Client: How does an antibody grip a mostly helical surface where lysines and glutamates crowd around aromatic side chains? Covering nonpolar groups there can also strip water from charges. My target is a bacterial nucleotidyltransferase.

Target: MNPKKRDNFLKALDSLEEAIALPIENQRDIAGIIKNFEFVYELGWKFLKAYLEDQGMESGSPKDVLTKAFQSKIINDEKIWLEIIQARNLSVHTYDRELAEKLVSNIKNDYMNSFRELKNIH

Starting Fv: VH: QVQLQQSGAELVKPGASVKISCKASGYTFTNYYINWVKQRPGKGLEWIGQIDLLDGDTNYNGKFKGKATLTADKSSSTAYMQFSSLTSEDSAVYFCARSDYFNSAFFDYWGQGTTLTVSS VL: DIQMTQTTSSLSASLGDRVSISCRASQDILNALNWYQQKPDGTVKLLIHYAIYLQSGVPSRFSGSGFGTDYSLTITNLEQEDIATYFCQQSDDWPYTFGAGTKLEIK

Predicted starting complex, target first:
Amino acid sequence: MNPKKRDNFLKALDSLEEAIALPIENQRDIAGIIKNFEFVYELGWKFLKAYLEDQGMESGSPKDVLTKAFQSKIINDEKIWLEIIQARNLSVHTYDRELAEKLVSNIKNDYMNSFRELKNIH
Amino acid sequence: QVQLQQSGAELVKPGASVKISCKASGYTFTNYYINWVKQRPGKGLEWIGQIDLLDGDTNYNGKFKGKATLTADKSSSTAYMQFSSLTSEDSAVYFCARSDYFNSAFFDYWGQGTTLTVSS
Amino acid sequence: DIQMTQTTSSLSASLGDRVSISCRASQDILNALNWYQQKPDGTVKLLIHYAIYLQSGVPSRFSGSGFGTDYSLTITNLEQEDIATYFCQQSDDWPYTFGAGTKLEIK
């Protein structure tokens, strides 16, 4: 396993944790949370991919990585991770305040635990 | 302004190797993927693969694994695609295209294309 | 691989017309569908991403619609500059795949 990929993911997750812990006062705060979420997602699936490859598994697309991680019991909820992929695909529309606020709410309430589960991977 | 400038047309013989370049400007090179796309008349467009400029990882369409090699030089903001053991089926226009590091679902800027002709 | 089908290879219309170009995926792609324009000189531009979202700088006479397996690109008030080939592309899973294209000609 590449310890650099785990470290990069953990740093991104820490930044997202800090961002969501602060009061949201303006659009800049919302955009910052969404940008951190995008980083956490990207670095998270790359970390999973590197882990699976170290276990001798063939790696593929983000969806393939998530399916194999779920089948191997590394992650607990494949459905929530598929929702995270869709949320990341929609993140370019942060200029729409209602869409951006809904995304931030979903990050805080639904997605954070899935990212935190990846801390258990060594 | 974002720009992807590709190297010029190539005329090569079967069995040869070729390396096509894609020089990026107007943005932070390492925050994006560079994707490569093959266009043949009658065969449409085919995604070859992508290179992650942050860590250098490559991801290939299985059809092109072992055929194409993707590399990059961060200091010159240039991505490269190298083919080996060329055949006439490799004759095509090849594009580089950028996708956002945070949103890799679509290709927002494309190079002008590089025509490769493999002729015996 | 996810197959993308554009059944109309060529389409002819008049200036000012409204046209629609169809794209069908071999499986549900969850709106991960993009549209590109390739001008006669070979240059390629993104028009629509994620089925319905207009890329910055693209005229509002372009729009996308659809869900599941069936998607469309609509162009209203056709202009001379719209002469091009239009490609759909799915980004739901690797390998990313494209439709064969629909060539738009103006009488």
């Amino acid at each position: 396993m590449n310890p650099k990929k785990r470290d990069n993911f953990l740093k991104a997750l820490d930044s997202l944790e800090e961002a969501i812990a602060l009061p949201i006062e303006n659009q800049r705060d919302i955009a910052g949370i969404i940008k951190n979420f995008e980083f956490v997602y990207e670095l998270g699936w790359k970390f999973l991919k590197a882990y699976l490859e170290d276990q001798g598994m063939e790696s593929g697309s983000p969806k393939d990585v998530l399916t194999k991680a779920f089948q191997s019991k590394i992650i607990n909820d494949e459905k929530i991770w598929l929702e995270i992929i869709q949320a990341r695909n929609l993140s370019v529309h942060t200029y729409d305040r209602e869409l951006a606020e809904k995304l931030v709410s979903n990050i805080k309430n639904d997605y954070m635990n899935s990212f935190r589960e990846l801390k258990n991977i060594h | 302004q974002v720009q992807l400038q590709q190297s010029g047309a190539e005329l090569v013989k079967p069995g040869a190797s070729v390396k096509i370049s894609c020089k990026a400007s107007g943005y932070t090179f390492t925050n994006y993927y560079i994707n490569w796309v093959k266009q043949r008349p009658g065969k449409g467009l085919e995604w070859i693969g992508q290179i992650d400029l942050l860590d250098g990882d490559t991801n290939y369409n299985g059809k092109f694994k072992g055929k194409a090699t993707l590399t990059a030089d961060k200091s010159s903001s240039t991505a490269y695609m190298q083919f080996s053991s060329l055949t006439s089926e490799d004759s095509a226009v090849y594009f580089c295209a950028r996708s956002d590091y945070f949103n890799s679902a679509f290709f927002d800027y494309w190079g002008q294309g590089t025509t490769l002709t493999v002729s015996s | 691989d996810i197959q993308m089908t554009q059944t109309t290879s060529s389409l002819s219309a008049s200036l000012g017309d409204r046209v629609s170009i169809s794209c069908r995926a071999s499986q549900d792609i969850l709106n991960a569908l993009n549209w590109y324009q390739q001008k006669p000189d070979g240059t390629v531009k993104l028009l629509i991403h994620y089925a319905i979202y207009l890329q910055s700088g693209v005229p509002s006479r372009f729009s996308g619609s659809g869900f599941g397996t069936d998607y469309s690109l609509t162009i209203t008030n056709l202009e001379q500059e719209d002469i091009a080939t239009y490609f759909c592309q799915q980004s739901d899973d690797w390998p990313y795949t494209f439709g064969a294209g629909t060539k738009l000609e103006i009488k």

Consultant: The structures and outcomes here are all predictions, with no measured affinities behind them. H: and L: mark the antibody's heavy and light chains, each numbered sequentially. Residues without a prefix belong to the target.

Client: The first trial is H:Ala105Lys + L:Asp92Trp. The alanine has no steady contact, and the aspartate forms a salt bridge with Lys63.

Consultant: The pair is predicted to impair binding severely. H:Lys105 rests against Asn89, and L:Trp92 against Lys63 and Ile85. Losing the charge pair may be costly, though the added lysine could share the blame.

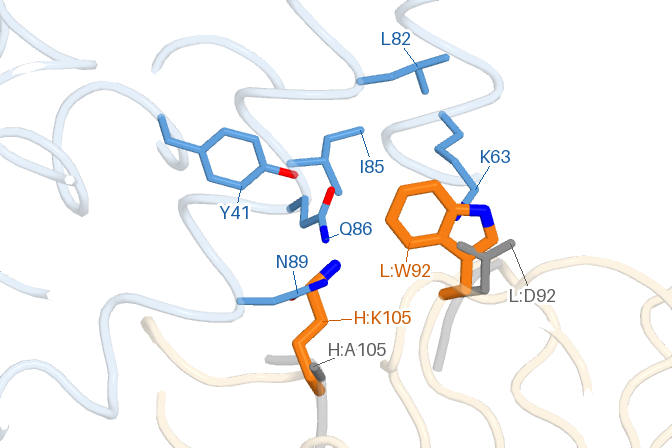
H:Ala105Lys + L:Asp92Trp near Lys63, Ile85 and Asn89, with old side chains gray, new ones orange and target residues blue. These views use one predicted model apiece and draw its polar contacts as dashes; the text follows the consensus of the predictions, so the two can differ.

Client: What about H:Tyr101Arg + L:Leu30Tyr? The tyrosine lies against Phe39 and Glu42 and hydrogen-bonds to Lys46; the leucine grazes Lys63 and Gln86.

Consultant: This outperforms the start in silico and becomes the best design so far. L:Tyr30 packs against Gln86, while H:Arg101 sits near the similarly charged Lys46. That should be repulsive, so the contacts explain the gain poorly.

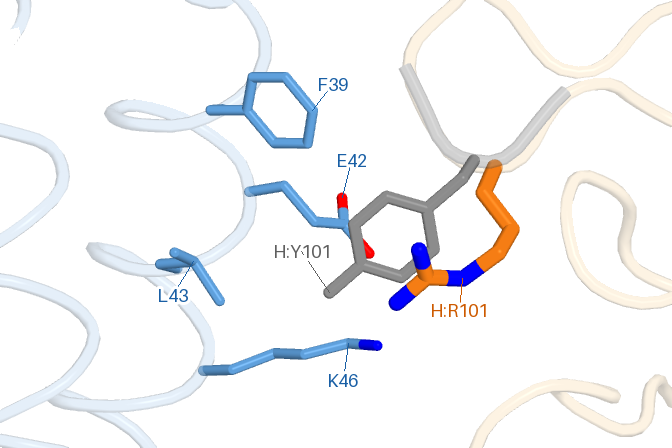
H:Tyr101Arg beside Phe39, Glu42 and Lys46.

Client: And H:Ile34Met + H:Asp100Phe + H:Ala105Thr, at positions without steady target contacts?

Consultant: They are predicted to boost binding, and all carry forward. H:Phe100 brushes Glu38, H:Thr105 brushes Arg88 and Asn89, and H:Met34 stays off the target. H:Asp55 gains a salt bridge to Lys46, perhaps outweighing a lost backbone hydrogen bond between H:Phe102 and Arg88.

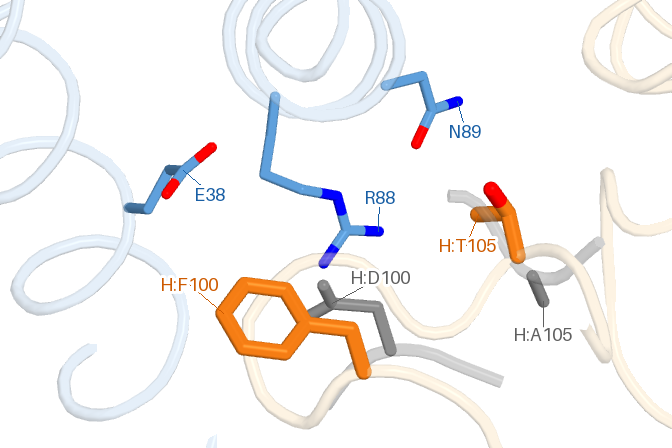
H:Asp100Phe + H:Ala105Thr with Glu38, Arg88 and Asn89.

Client: L:Tyr30 now only skims Lys63 and Gln86, and L:Tyr53 leans on His93. How does L:Tyr30Phe + L:Tyr53His fare?

Consultant: Predicted binding is about the same, so neither is kept. L:Phe30 meets Gln86 and L:His53 still meets His93, suggesting that neither tyrosine hydroxyl is essential.

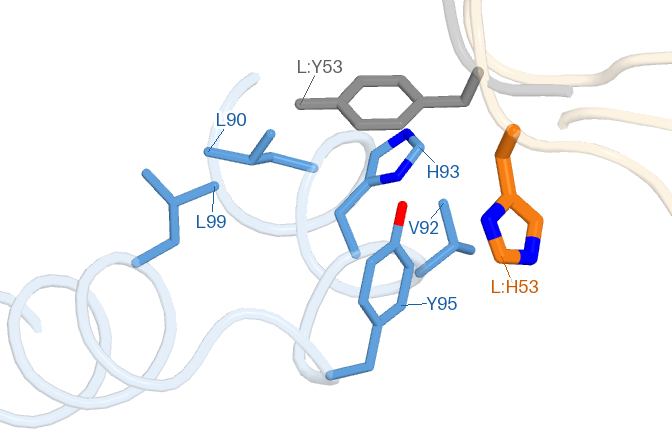
L:Tyr53His among Leu90, His93 and Tyr95.

Client: What of H:Ser104Pro + L:Tyr53Pro? The serine lightly touches Arg88, and the tyrosine has that His93 contact.

Consultant: This ties with the best design so far in silico and is set aside. H:Pro104 grazes Glu42 and Arg88, and L:Pro53 retains the His93 contact, which apparently needs no aromatic ring.

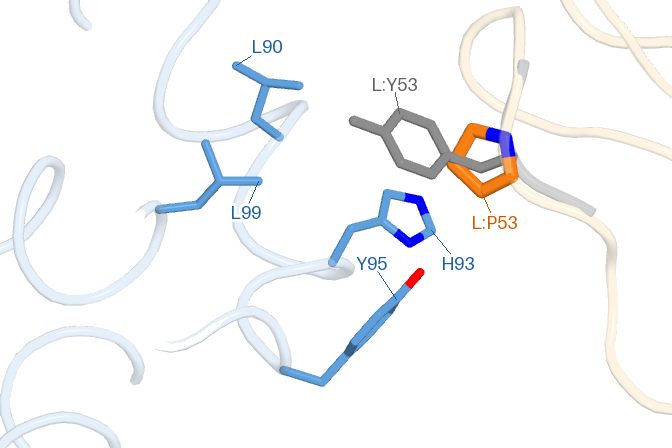
L:Tyr53Pro near Leu90 and His93.

Client: Consider H:Tyr33Ile + H:Phe102Tyr + L:Trp94Thr. H:Tyr33 hydrogen-bonds to Glu42 and Lys46, H:Phe102 covers Glu38, Phe39 and Glu42, and L:Trp94 spans Trp45, Gly60, Ser61 and Pro62.

Consultant: It underperforms badly in silico. H:Ile33 loses contact, L:Thr94 reaches only Ser61, and H:Tyr102 keeps Glu38 and Phe39. The missing hydrogen bonds and broad tryptophan surface are likely causes, though their effects cannot be separated.

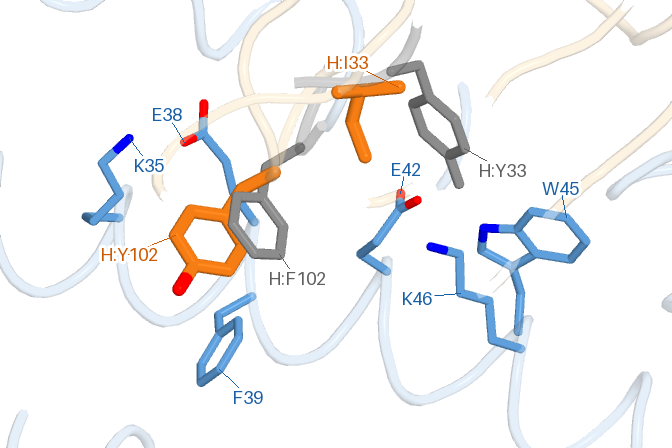
H:Tyr33Ile + H:Phe102Tyr with Glu38, Phe39, Glu42 and Lys46.

Client: How about H:Leu54Val + H:Phe100Leu + L:Tyr30Leu? H:Leu54 has no steady partner, H:Phe100 brushes Glu38, and L:Tyr30 skims Lys63 and Gln86.

Consultant: The prediction hardly moves, and none is adopted. H:Val54 stays clear, H:Leu100 grazes Val92, and L:Leu30 rests on Gln86. These positions seem peripheral.

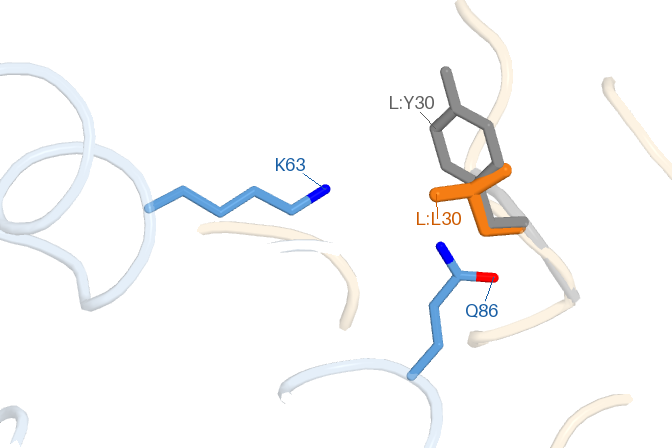
L:Tyr30Leu beside Lys63 and Gln86.

Client: Next comes H:Arg101Phe + H:Phe102Tyr + H:Thr105Ala. The arginine neighbors Lys46, the phenylalanine covers Glu38, Phe39 and Glu42, and the threonine brushes Arg88 and Asn89.

Consultant: Together they are predicted to diminish binding. H:Phe101 meets Glu38, Arg88 and Val92, while H:Tyr102 moves to Trp45 and Lys46, with a backbone hydrogen bond to Glu42. H:Ala105 loses contact, and H:Asn103 trades Arg88 for Tyr41 and Pro62. CDR-H3 appears to settle into a less favorable arrangement.

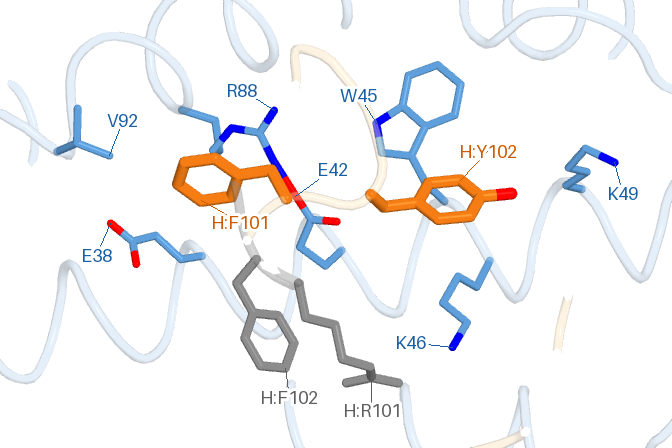
H:Arg101Phe + H:Phe102Tyr near Glu38, Trp45, Lys46 and Arg88, with the old binder overlaid on the new pose.

Client: H:Phe100Asp + L:Tyr30Leu restores two starting residues, replacing rings that lightly touch Glu38 and the Lys63–Gln86 pair, respectively. What happens?

Consultant: Modelled binding stays level, so the rings remain. H:Asp100 has no steady contact, and L:Leu30 meets Gln86. This hints that the earlier gains owe more to the accompanying mutations.

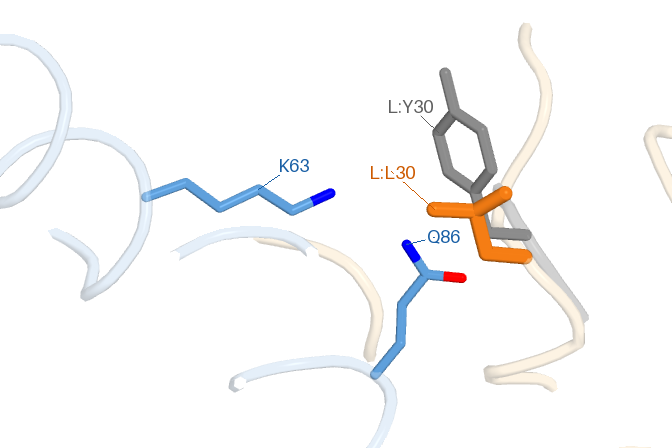
L:Tyr30Leu with Lys63 and Gln86.

Client: And H:Leu54Glu + H:Ser104Pro + L:Ala32Pro? Only the serine touches the target, faintly, at Arg88.

Consultant: It is a draw in silico, and nothing carries forward. H:Glu54 finds no partner, H:Pro104 skims Arg88, and L:Pro32 skims Asn89. H:Thr105 gains packing with Asn89 and L:Tyr50 with His93, while H:Asn103 loses Val92, so small effects may cancel.

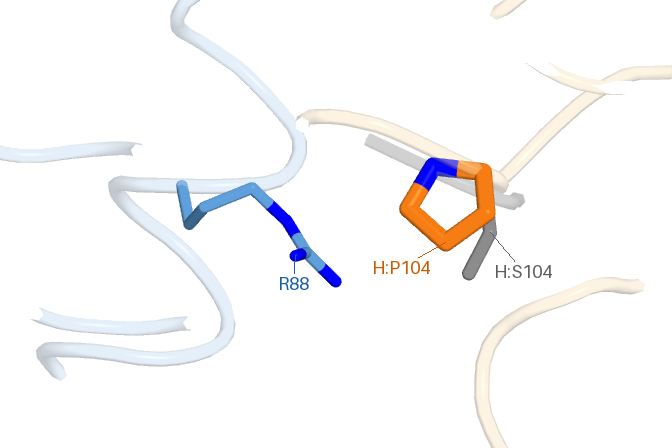
H:Ser104Pro next to Arg88.

Client: What does H:Tyr33Arg + H:Phe100Leu + L:Asp92Glu do? The tyrosine hydrogen-bonds to Glu42 and Lys46, the phenylalanine brushes Glu38, and the aspartate pairs with Lys63.

Consultant: This trial is predicted to impair binding. L:Glu92 preserves the salt bridge, and H:Leu100 grazes Val92. H:Arg33 pairs with Glu42 but brings positive charge near Lys46, which loses H:Asp55 as H:Asp57 switches over from Lys5. Disturbing that network plausibly costs more than the new pair returns.

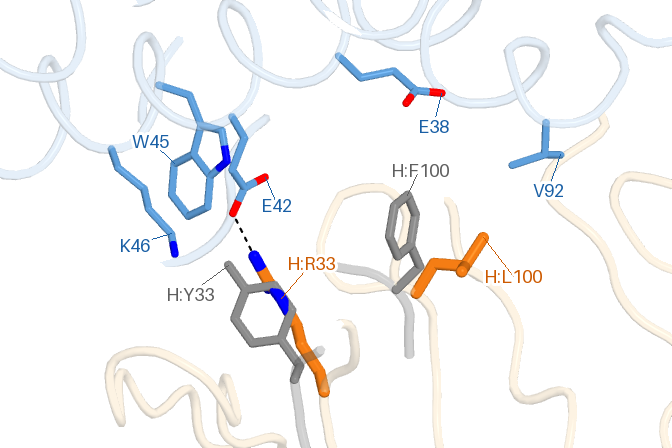
H:Tyr33Arg + H:Phe100Leu around Glu42, Lys46 and Val92.

Client: Take H:Thr105Ser + L:Asp92Tyr. The threonine skims Arg88 and Asn89, and the aspartate holds Lys63.

Consultant: In silico, it underperforms the best design so far. H:Ser105 brushes Asn89, and L:Tyr92 lies against Lys63 without balancing its charge. As with tryptophan, the lost salt bridge is the likely problem, even though H:Asp57 gains one with Lys46.

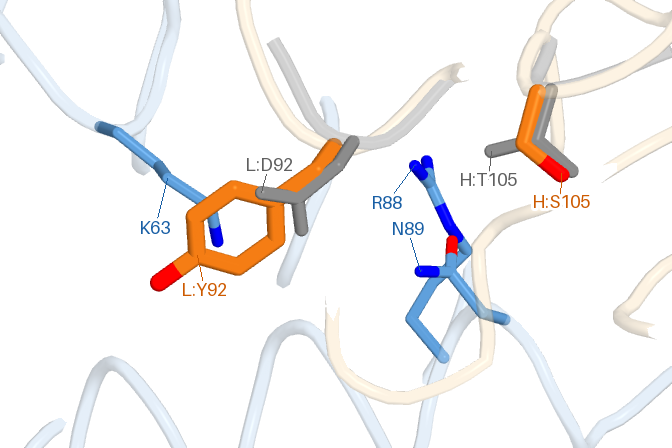
H:Thr105Ser + L:Asp92Tyr near Lys63, Arg88 and Asn89.

Client: What about H:Phe102Ile + H:Asn103Leu + L:Tyr30Ser? The phenylalanine covers Glu38, Phe39 and Glu42. The asparagine hydrogen-bonds to the backbone of Arg88 and Asn89 and contacts Arg88 and Val92. The tyrosine grazes Lys63 and Gln86.

Consultant: These are predicted to diminish binding sharply. H:Ile102 shifts to Arg88, with a backbone hydrogen bond to Glu42, H:Leu103 moves to Pro62, and L:Ser30 just reaches Gln86. H:Tyr33 also loses its Lys46 bond. Leucine's side chain cannot hydrogen-bond and isoleucine lacks a flat ring, so the loop probably loses two anchors.

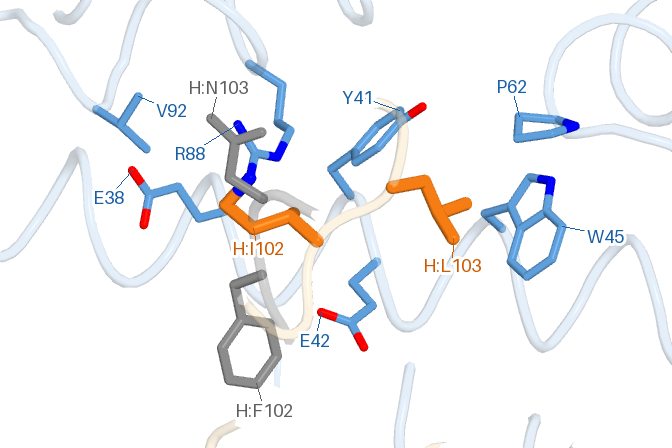
H:Phe102Ile + H:Asn103Leu near Glu42, Pro62 and Arg88, with the old binder overlaid on the new pose.

Client: And H:Phe102Tyr + L:Ala32Val? The phenylalanine sits on that same patch, and the alanine has no steady contact.

Consultant: The pair is predicted to improve binding, and both are kept. H:Tyr102 retains Glu38, Phe39 and Glu42, and L:Val32 brushes Asn89. H:Asp57 adds a salt bridge to Lys46 and L:Tyr50 reaches His93, though H:Asn103 loses Val92. The benefit may be indirect, and neither mutation can take sole credit.

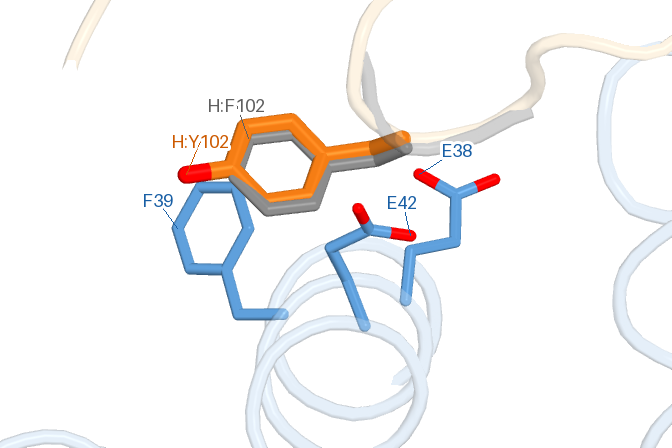
H:Phe102Tyr against Glu38, Phe39 and Glu42.

Client: How does H:Leu54Phe + H:Tyr102Phe + H:Ser104Pro compare? The leucine is off the target, the tyrosine covers Glu38, Phe39 and Glu42, and the serine grazes Arg88.

Consultant: Computed binding is essentially unchanged, so the best design so far stands. H:Phe54 makes no steady contact, H:Pro104 grazes Arg88, and H:Phe102 holds the patch while regaining its backbone bond to Arg88. Either ring seems acceptable there.

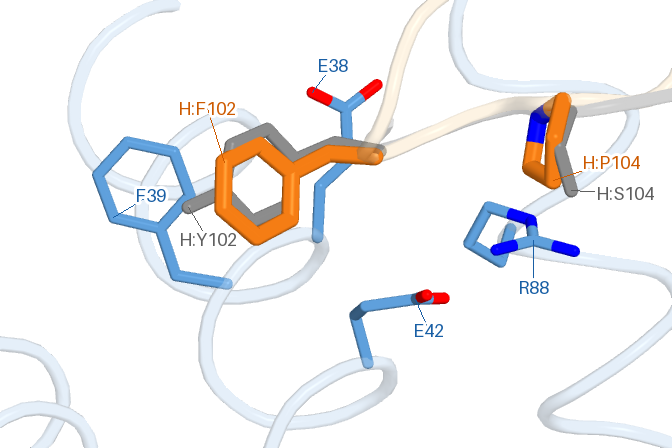
H:Tyr102Phe + H:Ser104Pro with Glu38, Phe39, Glu42 and Arg88.

Client: What of H:Phe106Val + L:Asp93Tyr? The phenylalanine rests on Val92; the aspartate hydrogen-bonds to Ser61 and lies against Lys63.

Consultant: That combination underperforms in silico. H:Val106 falls short of the target, and L:Tyr93 contacts Lys63 and Asp64 but lacks the Ser61 bond. Either loss could be responsible.

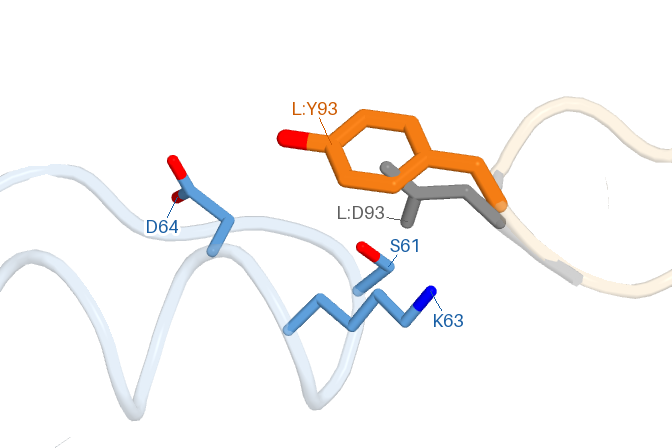
L:Asp93Tyr beside Ser61, Lys63 and Asp64.

Client: Which design is best overall?

Consultant: The one carrying H:Ile34Met + H:Asp100Phe + H:Tyr101Arg + H:Phe102Tyr + H:Ala105Thr + L:Leu30Tyr + L:Ala32Val. It far outperforms the start in silico, and its interface is predicted with confidence.

Final Fv: VH: QVQLQQSGAELVKPGASVKISCKASGYTFTNYYMNWVKQRPGKGLEWIGQIDLLDGDTNYNGKFKGKATLTADKSSSTAYMQFSSLTSEDSAVYFCARSFRYNSTFFDYWGQGTTLTVSS VL: DIQMTQTTSSLSASLGDRVSISCRASQDIYNVLNWYQQKPDGTVKLLIHYAIYLQSGVPSRFSGSGFGTDYSLTITNLEQEDIATYFCQQSDDWPYTFGAGTKLEIK

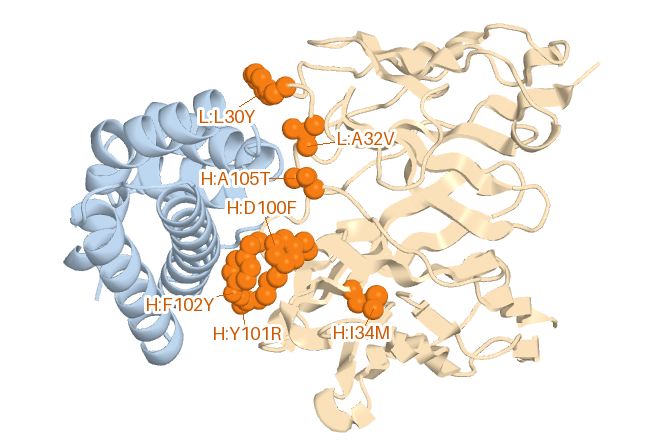
The whole final complex, with the target pale blue, the binder pale orange and side chains that differ from the start as orange spheres.

Client: So what does this target want from a binder?

Consultant: The predictions favor carboxylates facing its lysines: L:Asp92 at Lys63, and H:Asp52, H:Asp55 and H:Asp57 around Lys46, the last also reaching Lys5. They favor aromatic cover from tyrosine or phenylalanine at H:102 over Phe39, L:Trp94 across Trp45 and Pro62, H:Phe106 on Val92, and L:Tyr50 along Asn89, Leu90 and His93. Hydrogen bonds come from H:Tyr33 to Glu42, H:Asn103 to the Arg88–Asn89 backbone, and L:Asp93 to Ser61.

Positions H:54, H:100, H:104, L:30 and L:53 appear tolerant. Because the mutations come in groups, individual roles remain inferences, but the predictions argue against aromatics replacing the aspartates at L:92 and L:93, shrinking the aromatic anchors, putting positive charge at H:33, or swapping hydrogen-bonding anchors for aliphatic side chains.